# A nanobody against 7,8-dihydroneopterin aldolase, side chain by side chain

The target, 7,8-dihydroneopterin aldolase from a Lentisphaerota bacterium: MAERPLDRIRIRDWDLACLVGVYEEERRAPRTIRVDLTIHLTPADRHDDLARTVDYARLQQAIAEALAATAYRLIESVAERIAAVVLNDTRVAAVTVCVGKPGALPGARTVEVEITRSRENGLT

The starting binder, a 115-residue nanobody: QVQLVESGGGLVQAGGSLRLSCAASGFISKIAYLAWYRQAPGKEREWVAAIRVASDEKKYADSVKGRFTISRDNAKNTVYLQMNSLKPEDTAVYYCYVLSVGQYWGQGTQVTVSA

The predicted pose of the binder on its target:
Amino acid sequence: MAERPLDRIRIRDWDLACLVGVYEEERRAPRTIRVDLTIHLTPADRHDDLARTVDYARLQQAIAEALAATAYRLIESVAERIAAVVLNDTRVAAVTVCVGKPGALPGARTVEVEITRSRENGLT
Amino acid sequence: QVQLVESGGGLVQAGGSLRLSCAASGFISKIAYLAWYRQAPGKEREWVAAIRVASDEKKYADSVKGRFTISRDNAKNTVYLQMNSLKPEDTAVYYCYVLSVGQYWGQGTQVTVSA
């Protein structure tokens, strides 16, 4: 483990439209999912330079584009795809992805999956 | 900022046809999904037809299958809904929907089908 915590970027409460689910009506029209990301950065002196850190605006766009490219059955698969996109940036040491599917269970506000992937443990 | 503008709505007798168009007021990058929805007075908004851009797969609600055709013109950044054999129950405000990085909704165009 690191002797001190890595710097982190957090994206919280990101509502995003995604084609996800096993039922036909879920597969033909997007639904809102909730995405939370915690992105652990490799150590670096960034010199107030965007080129030396994760550009979270471009990352958000890349995630949205990747998810729009196909329909998913499981929110676990959505989480894996998001993690893979984030880990394409070599400045990312690890990412924790939480994907929620609000209203998926009667009486529950949401169902969430949370995964953590790192360069030592993750595949892209 | 970017707005979707629907056109082609109006009053038509049952059995008639209308062609709806939807154009963006500016550039929308990497469009993934295009759809038409509709909302009749006192009812919830209803999905009508959609295109998944990557696969060009088109899908339709059962209530319109065989009568409506969704299409697009990539060069003009425009989506269409050809509505044939219209019925009074097709009366609604029709909304264009575009999914890219974000979601875009049009303001709607009224379609009224008289008996």
């Amino acid at each position: 483990m690191a002797e001190r915590p890595l710097d982190r970027i957090r994206i919280r409460d990101w509502d995003l439209a995604c084609l996800v689910g096993v039922y036909e009506e879920e597969r033909r029209a997007p639904r809102t999912i909730r995405v939370d990301l915690t992105i652990h950065l490799t150590p670096a002196d960034r010199h107030d330079d965007l080129a030396r850190t994760v550009d979270y605006a471009r990352l958000q766009q890349a995630i949205a584009e990747a998810l729009a490219a196909t329909a998913y059955r499981l929110i676990e698969s959505v989480a894996e795809r998001i993690a893979a996109v984030v880990l394409n940036d070599t400045r990312v040491a690890a990412v924790t992805v939480c994907v929620g599917k609000p209203g998926a269970l009667p009486g529950a506000r949401t169902v969430e999956v949370e995964i953590t992937r790192s360069r030592e443990n993750g595949l892209t | 900022q970017v707005q979707l503008v629907e056109s082609g709505g109006g009053l038509v007798q049952a059995g008639g046809s209308l062609r709806l168009s939807c154009a963006a007021s500016g550039f929308i990058s990497k469009i993934a999904y295009l759809a038409w929805y509709r909302q009749a007075p006192g009812k919830e908004r209803e999905w009508v037809a959609a295109i998944r851009v990557a696969s060009d797969e088109k899908k339709y609600a059962d209530s319109v299958k065989g009568r409506f055709t969704i299409s697009r013109d990539n060069a003009k950044n425009t989506v269409y809904l050809q509505m044939n054999s219209l019925k009074p129950e097709d009366t609604a405000v029709y909304y264009c929907y575009v999914l890219s990085v974000g979601q875009y909704w049009g303001q709607g165009t009224q379609v009224t089908v008289s008996a």

The site on the target combines a strand residue (Ala17), loop residues (Leu19, Ala29, Pro30, Thr70, Ala71) and helical surfaces, including Glu24 to Arg28 and Gln61 to Ala69. Numbering runs sequentially along each chain, not by an antibody scheme.

Every structure and outcome here is a prediction, with no experimental measurement behind it. Each variant makes replacements in the binder and is compared with the parent, the best design up to that point.

## The contacts around target Leu19 and Pro30

How do Ser29→Pro, Tyr33→Gln and Tyr97→Leu affect the binder?

Result: The variant probably falls far short of the parent. In the starting design, binder Tyr33 in CDR1 rests against target Leu19, Ala29 and Pro30 and hydrogen-bonds to the backbone of target Arg28. Binder Tyr97 in CDR3 also meets that proline, while Ser29 only grazes target Gln61. The variant has no reliable placement, perhaps because both rings are gone.

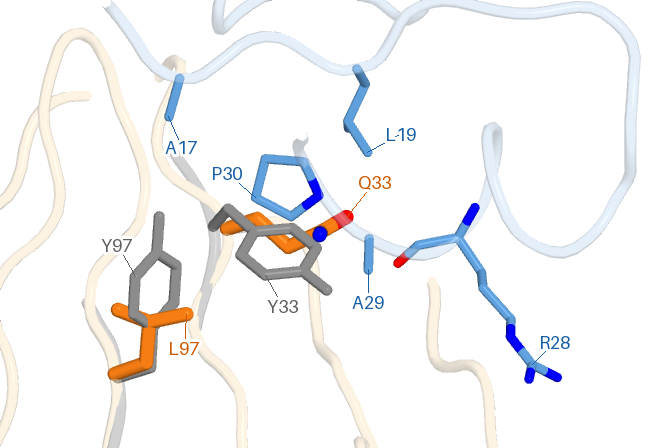
Tyr33→Gln and Tyr97→Leu, overlaid on the parent's pose near target Leu19 and Pro30, with old side chains gray, new ones orange and target residues blue. These views use one predicted model apiece and draw its polar contacts as dashes; the description keeps to bonds found in a majority of the models.

What do Tyr33→Pro, Arg52→Asn, Ala54→Ser and Val101→Ala do to binding?

Result: They sharply erode predicted binding. In the parent, CDR2's Arg52 lies against target Leu19 and Thr70, Ala54 skims target Ala69, and CDR3's Val101 meets target Gln61. Three of the new side chains are smaller and may cover less surface, but no dependable pose confirms this.

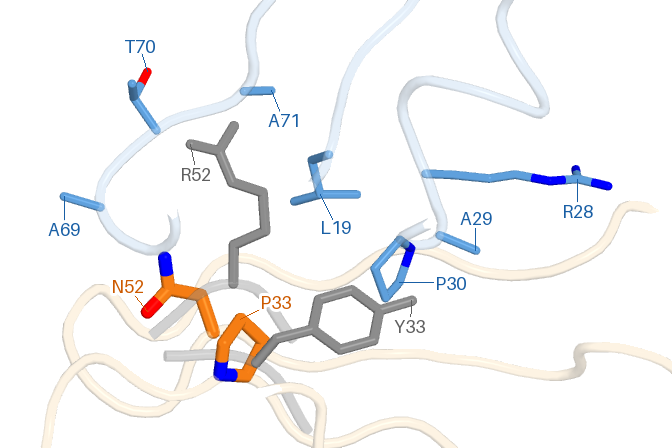
Tyr33→Pro and Arg52→Asn, overlaid on the parent's pose near target Leu19, Pro30 and Thr70.

Could Tyr33→Arg and Tyr97→His strengthen binding?

Result: No, they likely reduce it greatly. Both tyrosines contact target Pro30, and proline stacks well against aromatic faces. More polar substitutes may suit it less, though the variant's position is unresolved.

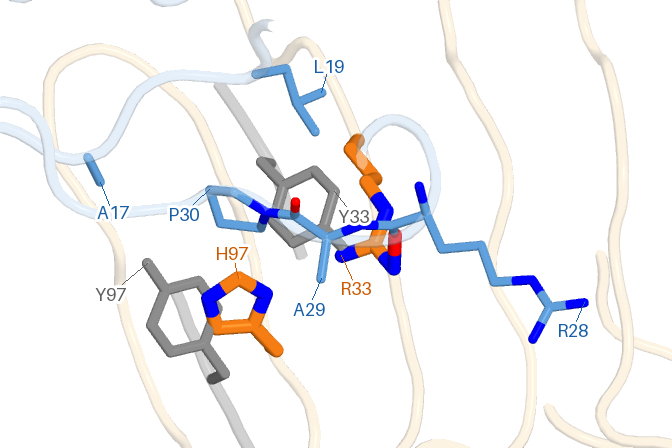
Tyr33→Arg and Tyr97→His beside target Leu19 and Pro30.

Is the variant with Arg52→Ser and Tyr97→Met a stronger binder?

Result: No, it is predicted to be much weaker, with no convincing pose. Serine lacks arginine's reach toward target Leu19, and methionine offers target Pro30 no ring. Keeping binder Tyr33 is not enough here.

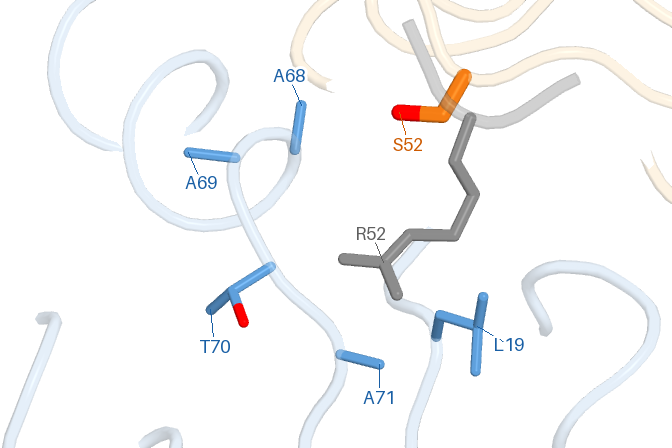
Arg52→Ser beside target Leu19 and Thr70.

Do Tyr33→Phe, Lys59→His and Gln103→Phe make a better or a worse binder?

Result: A far worse one, by prediction. Phenylalanine keeps the ring at binder position 33 but lacks the hydroxyl. The parent's Lys59 forms a salt bridge with target Glu24 and leans on target Arg28, and its Gln103 contacts target Ala17. With three changes and no trustworthy pose, the cause stays open.

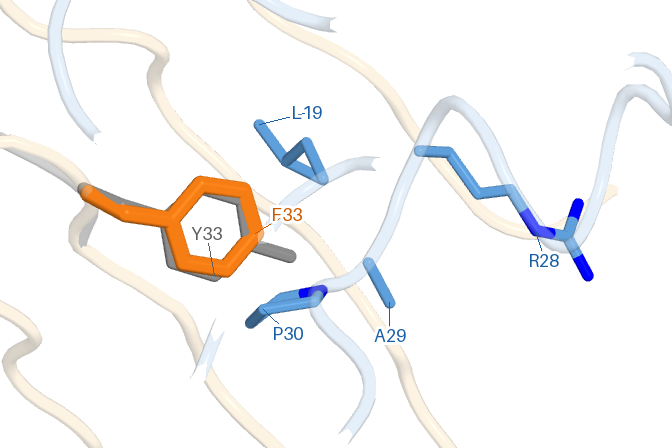
Tyr33→Phe, overlaid on the parent's pose near target Arg28 and Pro30.

With Ser29→Asp, Arg52→Lys and Leu99→Asp, would the binder lose grip?

Result: Yes, its modelled grip loosens drastically, leaving no settled pose. Lysine preserves the charge at binder position 52. Leu99 in CDR3, however, sits against target Ala17 and Pro30, nonpolar neighbors that would probably accommodate a carboxylate poorly.

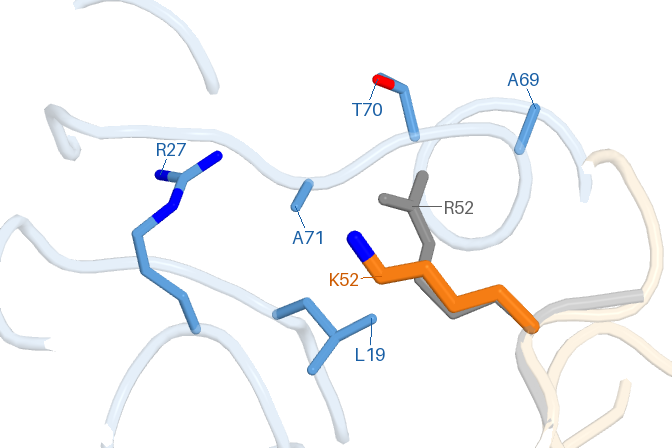
Arg52→Lys, overlaid on the parent's pose near target Leu19 and Arg27.

How does a variant with Tyr33→Asp, Arg52→Leu, Tyr97→Pro and Ser100→Gly compare?

Result: It probably performs far below the parent, and it cannot be placed reliably. Binder Ser100 has no steady contact to lose, but the other replacements disturb the packing around target Leu19 and Pro30. Proline and glycine may also reshape CDR3.

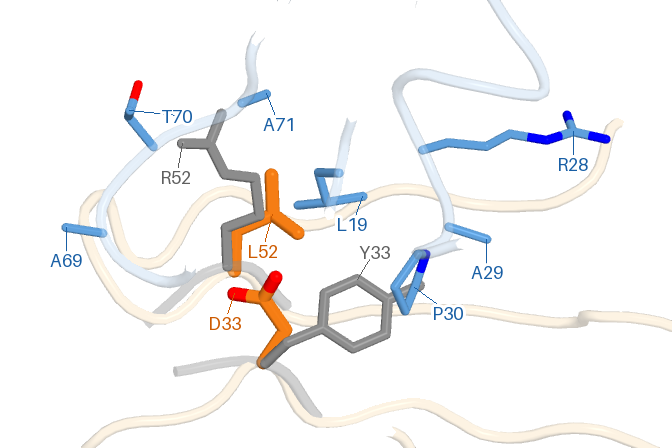
Tyr33→Asp and Arg52→Leu, overlaid on the parent's pose near target Leu19 and Pro30.

How do Ser29→Glu, Arg52→Tyr, Leu99→Ala and Val101→Thr change binding?

Result: Predicted binding drops steeply. Alanine at binder position 99 probably covers less of target Ala17 and Pro30 than leucine does. Without a credible pose, the tyrosine near target Leu19 and the other replacements cannot be judged separately.

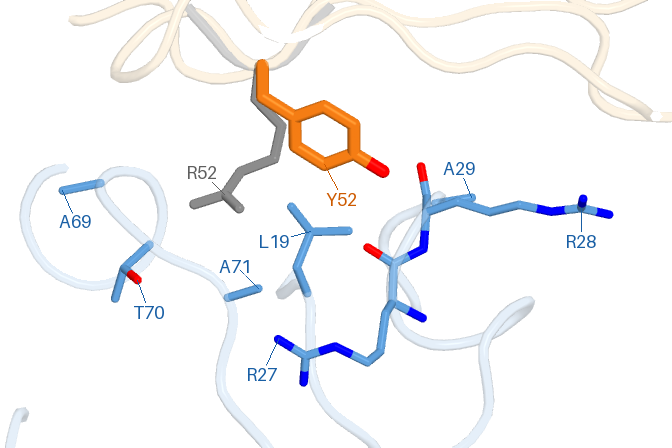
Arg52→Tyr, overlaid on the parent's pose near target Leu19 and Thr70.

Could Ser29→Gln, Lys30→Arg, Arg52→Met and Leu99→Phe boost binding?

Result: No, they likely weaken it severely. Binder Lys30 lies against target Glu65, and arginine keeps its charge, while phenylalanine keeps position 99 hydrophobic. No clear pose emerges, and the old contacts do not explain the loss.

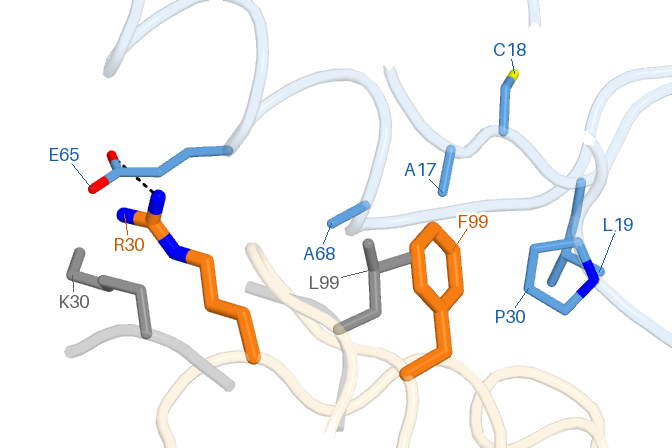
Leu99→Phe and Lys30→Arg beside target Ala17, Pro30 and Glu65.

Is the Tyr33→Thr variant stronger than the parent?

Result: No, it is expected to be far weaker. This replacement alone leaves the binder without a dependable pose. Threonine has a hydroxyl but is presumably too short to span target Leu19, Ala29 and Pro30 and reach the Arg28 backbone. This is direct evidence that binder Tyr33 matters in the predictions.

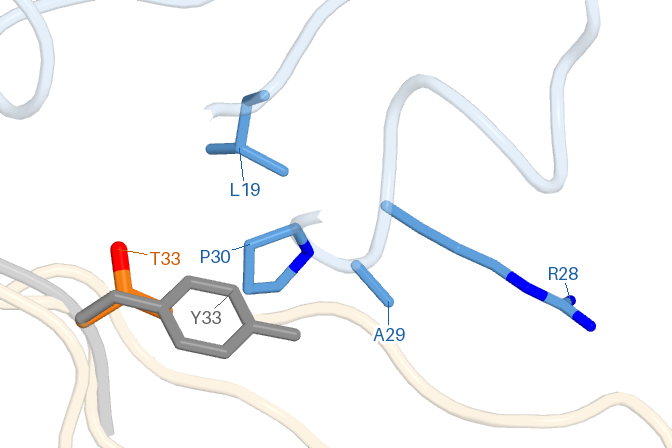
Tyr33→Thr, overlaid on the parent's pose near target Leu19, Arg28 and Pro30.

Do Tyr33→Met, Leu99→Phe and Val101→Asn improve or worsen the binder?

Result: They worsen it greatly in the prediction, and its placement is uncertain. Methionine could offer target Leu19 and Pro30 nonpolar surface, but it lacks tyrosine's ring and hydroxyl. The changes facing target Ala17 and Gln61 may contribute. The starting design remains the parent.

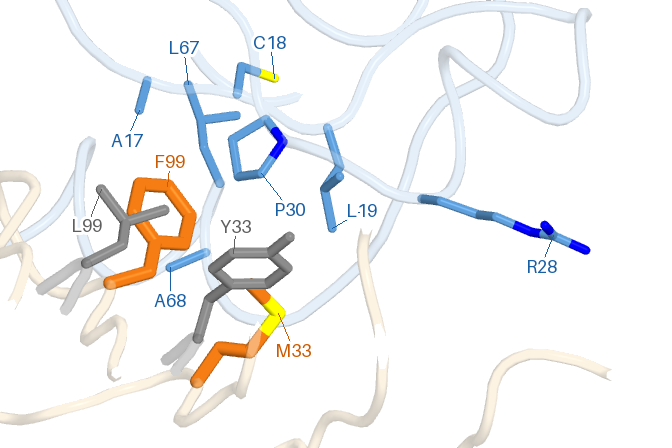
Tyr33→Met and Leu99→Phe beside target Ala17, Leu19 and Pro30.

## CDR2 and target Arg28

Would Lys59→Tyr loosen the binder's grip?

Result: No, its predicted grip tightens, and this variant becomes the parent. Binder position 59 gives up the salt bridge to target Glu24 but still lies against target Arg28. A neutral ring may suit that arginine better than another positive charge, and exposed salt bridges are often worth little. The gain comes even though binder Trp47 loses target Ala29 and binder Lys65 ends up near the like-charged target Arg28.

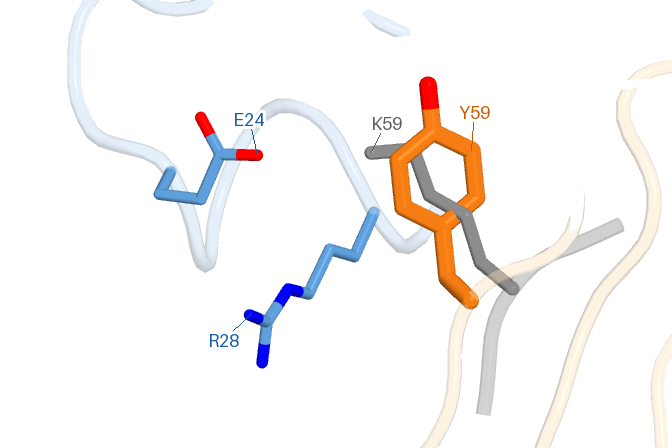
Lys59→Tyr beside target Glu24 and Arg28.

## The loops along the target's Gln61 to Ala69 helix

How do Ser100→Pro and Val101→Thr affect this parent?

Result: The variant probably outperforms it, and both replacements carry forward. Binder Ser100 only brushes target Ala68, whereas proline nestles against target Ala64, Glu65 and Ala68. Val101, which in this parent contacts target Ala64 and Glu65, becomes a threonine with no steady partner.

Elsewhere, binder Trp47 regains target Ala29 as Tyr33 loses it, and the backbone of binder Tyr60 hydrogen-bonds to target Arg28. A better overall seating may explain the gain, but neither replacement is tested alone.

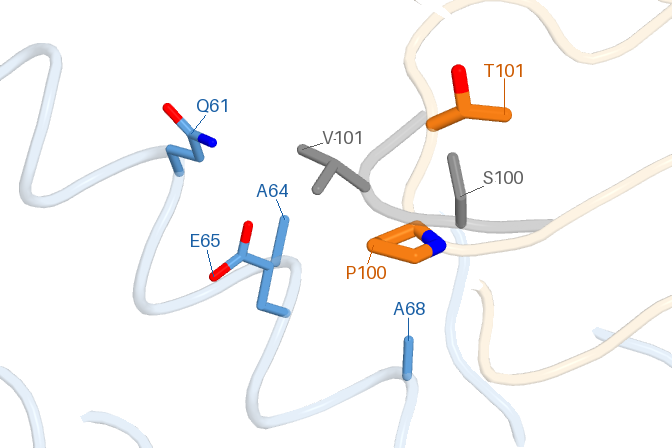
Ser100→Pro and Val101→Thr beside target Ala64, Glu65 and Ala68.

What do Ser29→Met, Ile31→Arg and Pro100→Ser do to binding?

Result: They boost predicted binding, giving a new parent. The restored serine trades proline's packing for a backbone-to-backbone hydrogen bond with target Glu65. Unlike proline, serine has a backbone NH to donate. Binder Arg31 lightly touches target Glu65, Ala68 and Ala69, where isoleucine had no steady contact, and position 29 remains unengaged.

Binder Leu99 picks up target Ala17 and Ala68, and Thr101 reaches target Gln61, while binder Ala32 loses target Ala68. The benefit may lie in this combined adjustment.

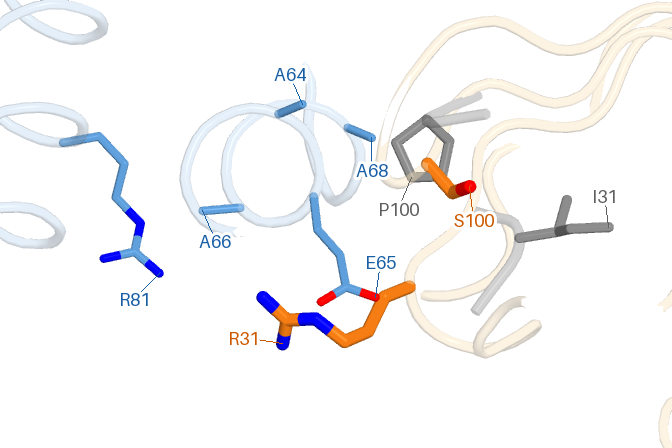
Pro100→Ser and Ile31→Arg beside target Glu65, Ala68 and Arg81.

## CDR2 between target Leu19 and Ala71

Could Arg52→Phe, Val53→Ala, Asp56→Gly and Gln103→Glu strengthen binding?

Result: Yes, they likely do, and all four are kept. Binder Arg52 contacts target Leu19 but sits near the positive target Arg27. Phenylalanine removes that like-charge pairing and fits against target Leu19, Ala69, Thr70 and Ala71. Binder positions 53 and 56 make no steady contact before or after, position 103 stays on target Ala17, and Leu99 loses target Pro30.

The ring is a plausible contributor, but it is not isolated. Leucine, methionine and tyrosine at position 52 all fared badly, with different companions and an earlier parent.

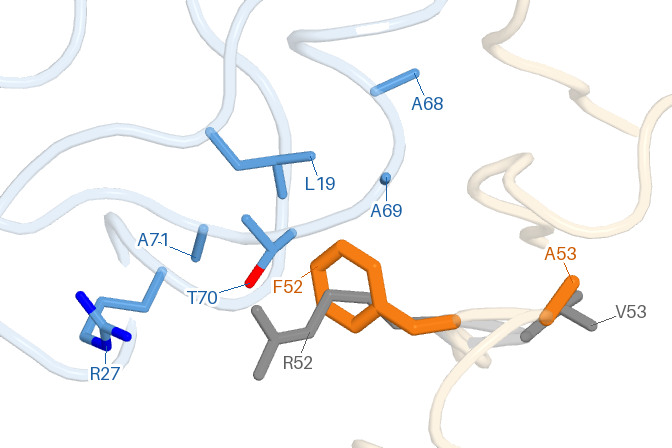
Arg52→Phe and Val53→Ala beside target Leu19, Arg27 and Thr70.

## Binder positions 33, 50 and 100

Is the variant with Tyr33→Gln and Ser100→Glu a stronger binder?

Result: No, it is predicted to be much weaker, and it adopts a different pose. Binder Tyr33's contacts with target Leu19, Arg28 and Pro30 give way to glutamine hydrogen bonds with target Pro30 and Thr32, plus packing on target Arg31. Binder position 100 swaps its bond to target Glu65 for a salt bridge and backbone hydrogen bond with target Arg34. These polar contacts apparently cannot make up for the original fit.

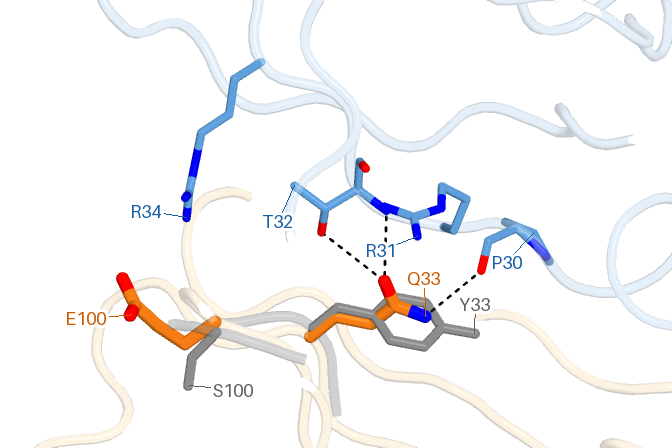
Tyr33→Gln and Ser100→Glu near target Pro30, Thr32 and Arg34, with the parent overlaid on the new pose.

Do Ala50→Pro and Ser100→Lys yield a better or a worse binder?

Result: A far worse one, as modelled. Binder position 50 only grazes target Arg28 either way. Lys100 rests against target Glu65 with no salt bridge, and serine's backbone bond is lost. So is a backbone bond between the parent's Arg31 and target Ala69.

Binder Tyr33 loses its packing on target Arg28, Phe52 shifts from target Ala69 toward Arg27 and Arg28, and binder Ala53 meets target Ala69. The lost hydrogen bonds may be the cost, though either replacement could be responsible.

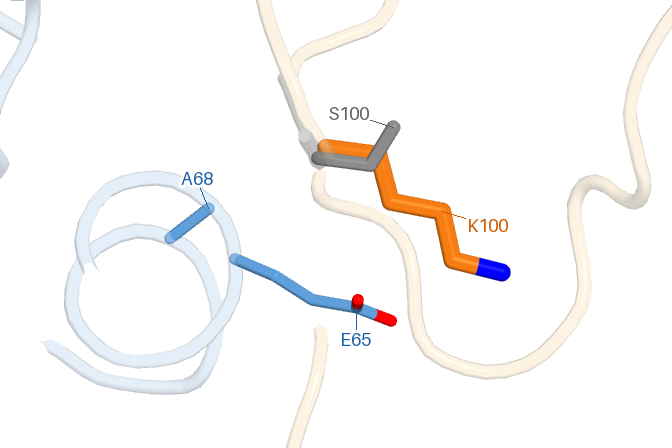
Ser100→Lys beside target Glu65 and Ala68.

## What this target wants

The best design is the variant that introduced Phe52: QVQLVESGGGLVQAGGSLRLSCAASGFIMKRAYLAWYRQAPGKEREWVAAIFAASGEKYYADSVKGRFTISRDNAKNTVYLQMNSLKPEDTAVYYCYVLSTGEYWGQGTQVTVSA

It carries Met29, Arg31, Phe52, Ala53, Gly56, Tyr59, Thr101 and Glu103, with Ser100 restored. It is predicted to bind far better than the start, through a confidently modelled interface.

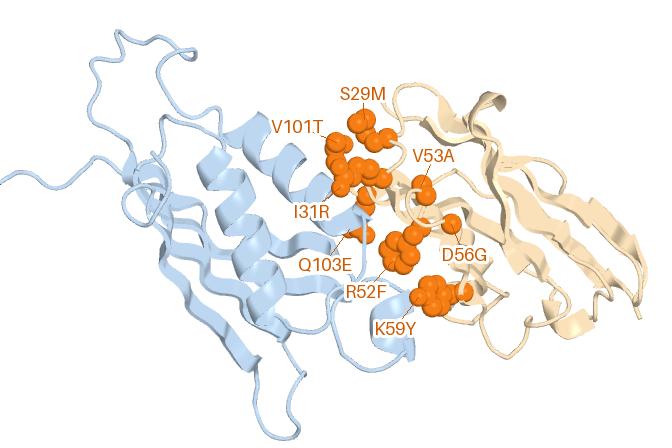
The final complex, with the target pale blue, the binder pale orange and side chains that differ from the start as orange spheres.

The predictions favor aromatic side chains around target Leu19, Arg28 and Pro30. Binder Tyr33 supplies both packing and a hydrogen bond, and every variant replacing it falls far behind. Tyr59 is favored over lysine beside target Arg28, which framework Trp47 and the Tyr60 backbone also hold. Phe52 against target Leu19 and Tyr97 against target Pro30 complete this face, on evidence from combined replacements only.

Along the target helix, the favored design uses backbone hydrogen bonds, from binder Arg31 to target Ala69 and from Ser100 to target Glu65, tolerating Arg31's proximity to target Arg81. Binder Leu99 gives nonpolar cover to target Ala17 and Ala68, Thr101 rests on target Gln61 and Glu65, and Glu103 meets target Ala17.

The predictions argue against giving up Tyr33 or protecting the salt bridge to target Glu24 at Tyr59's expense. More tentatively, they discourage replacing Tyr97 or Leu99, keeping positive charge at binder position 52, and putting a long charged side chain at position 100.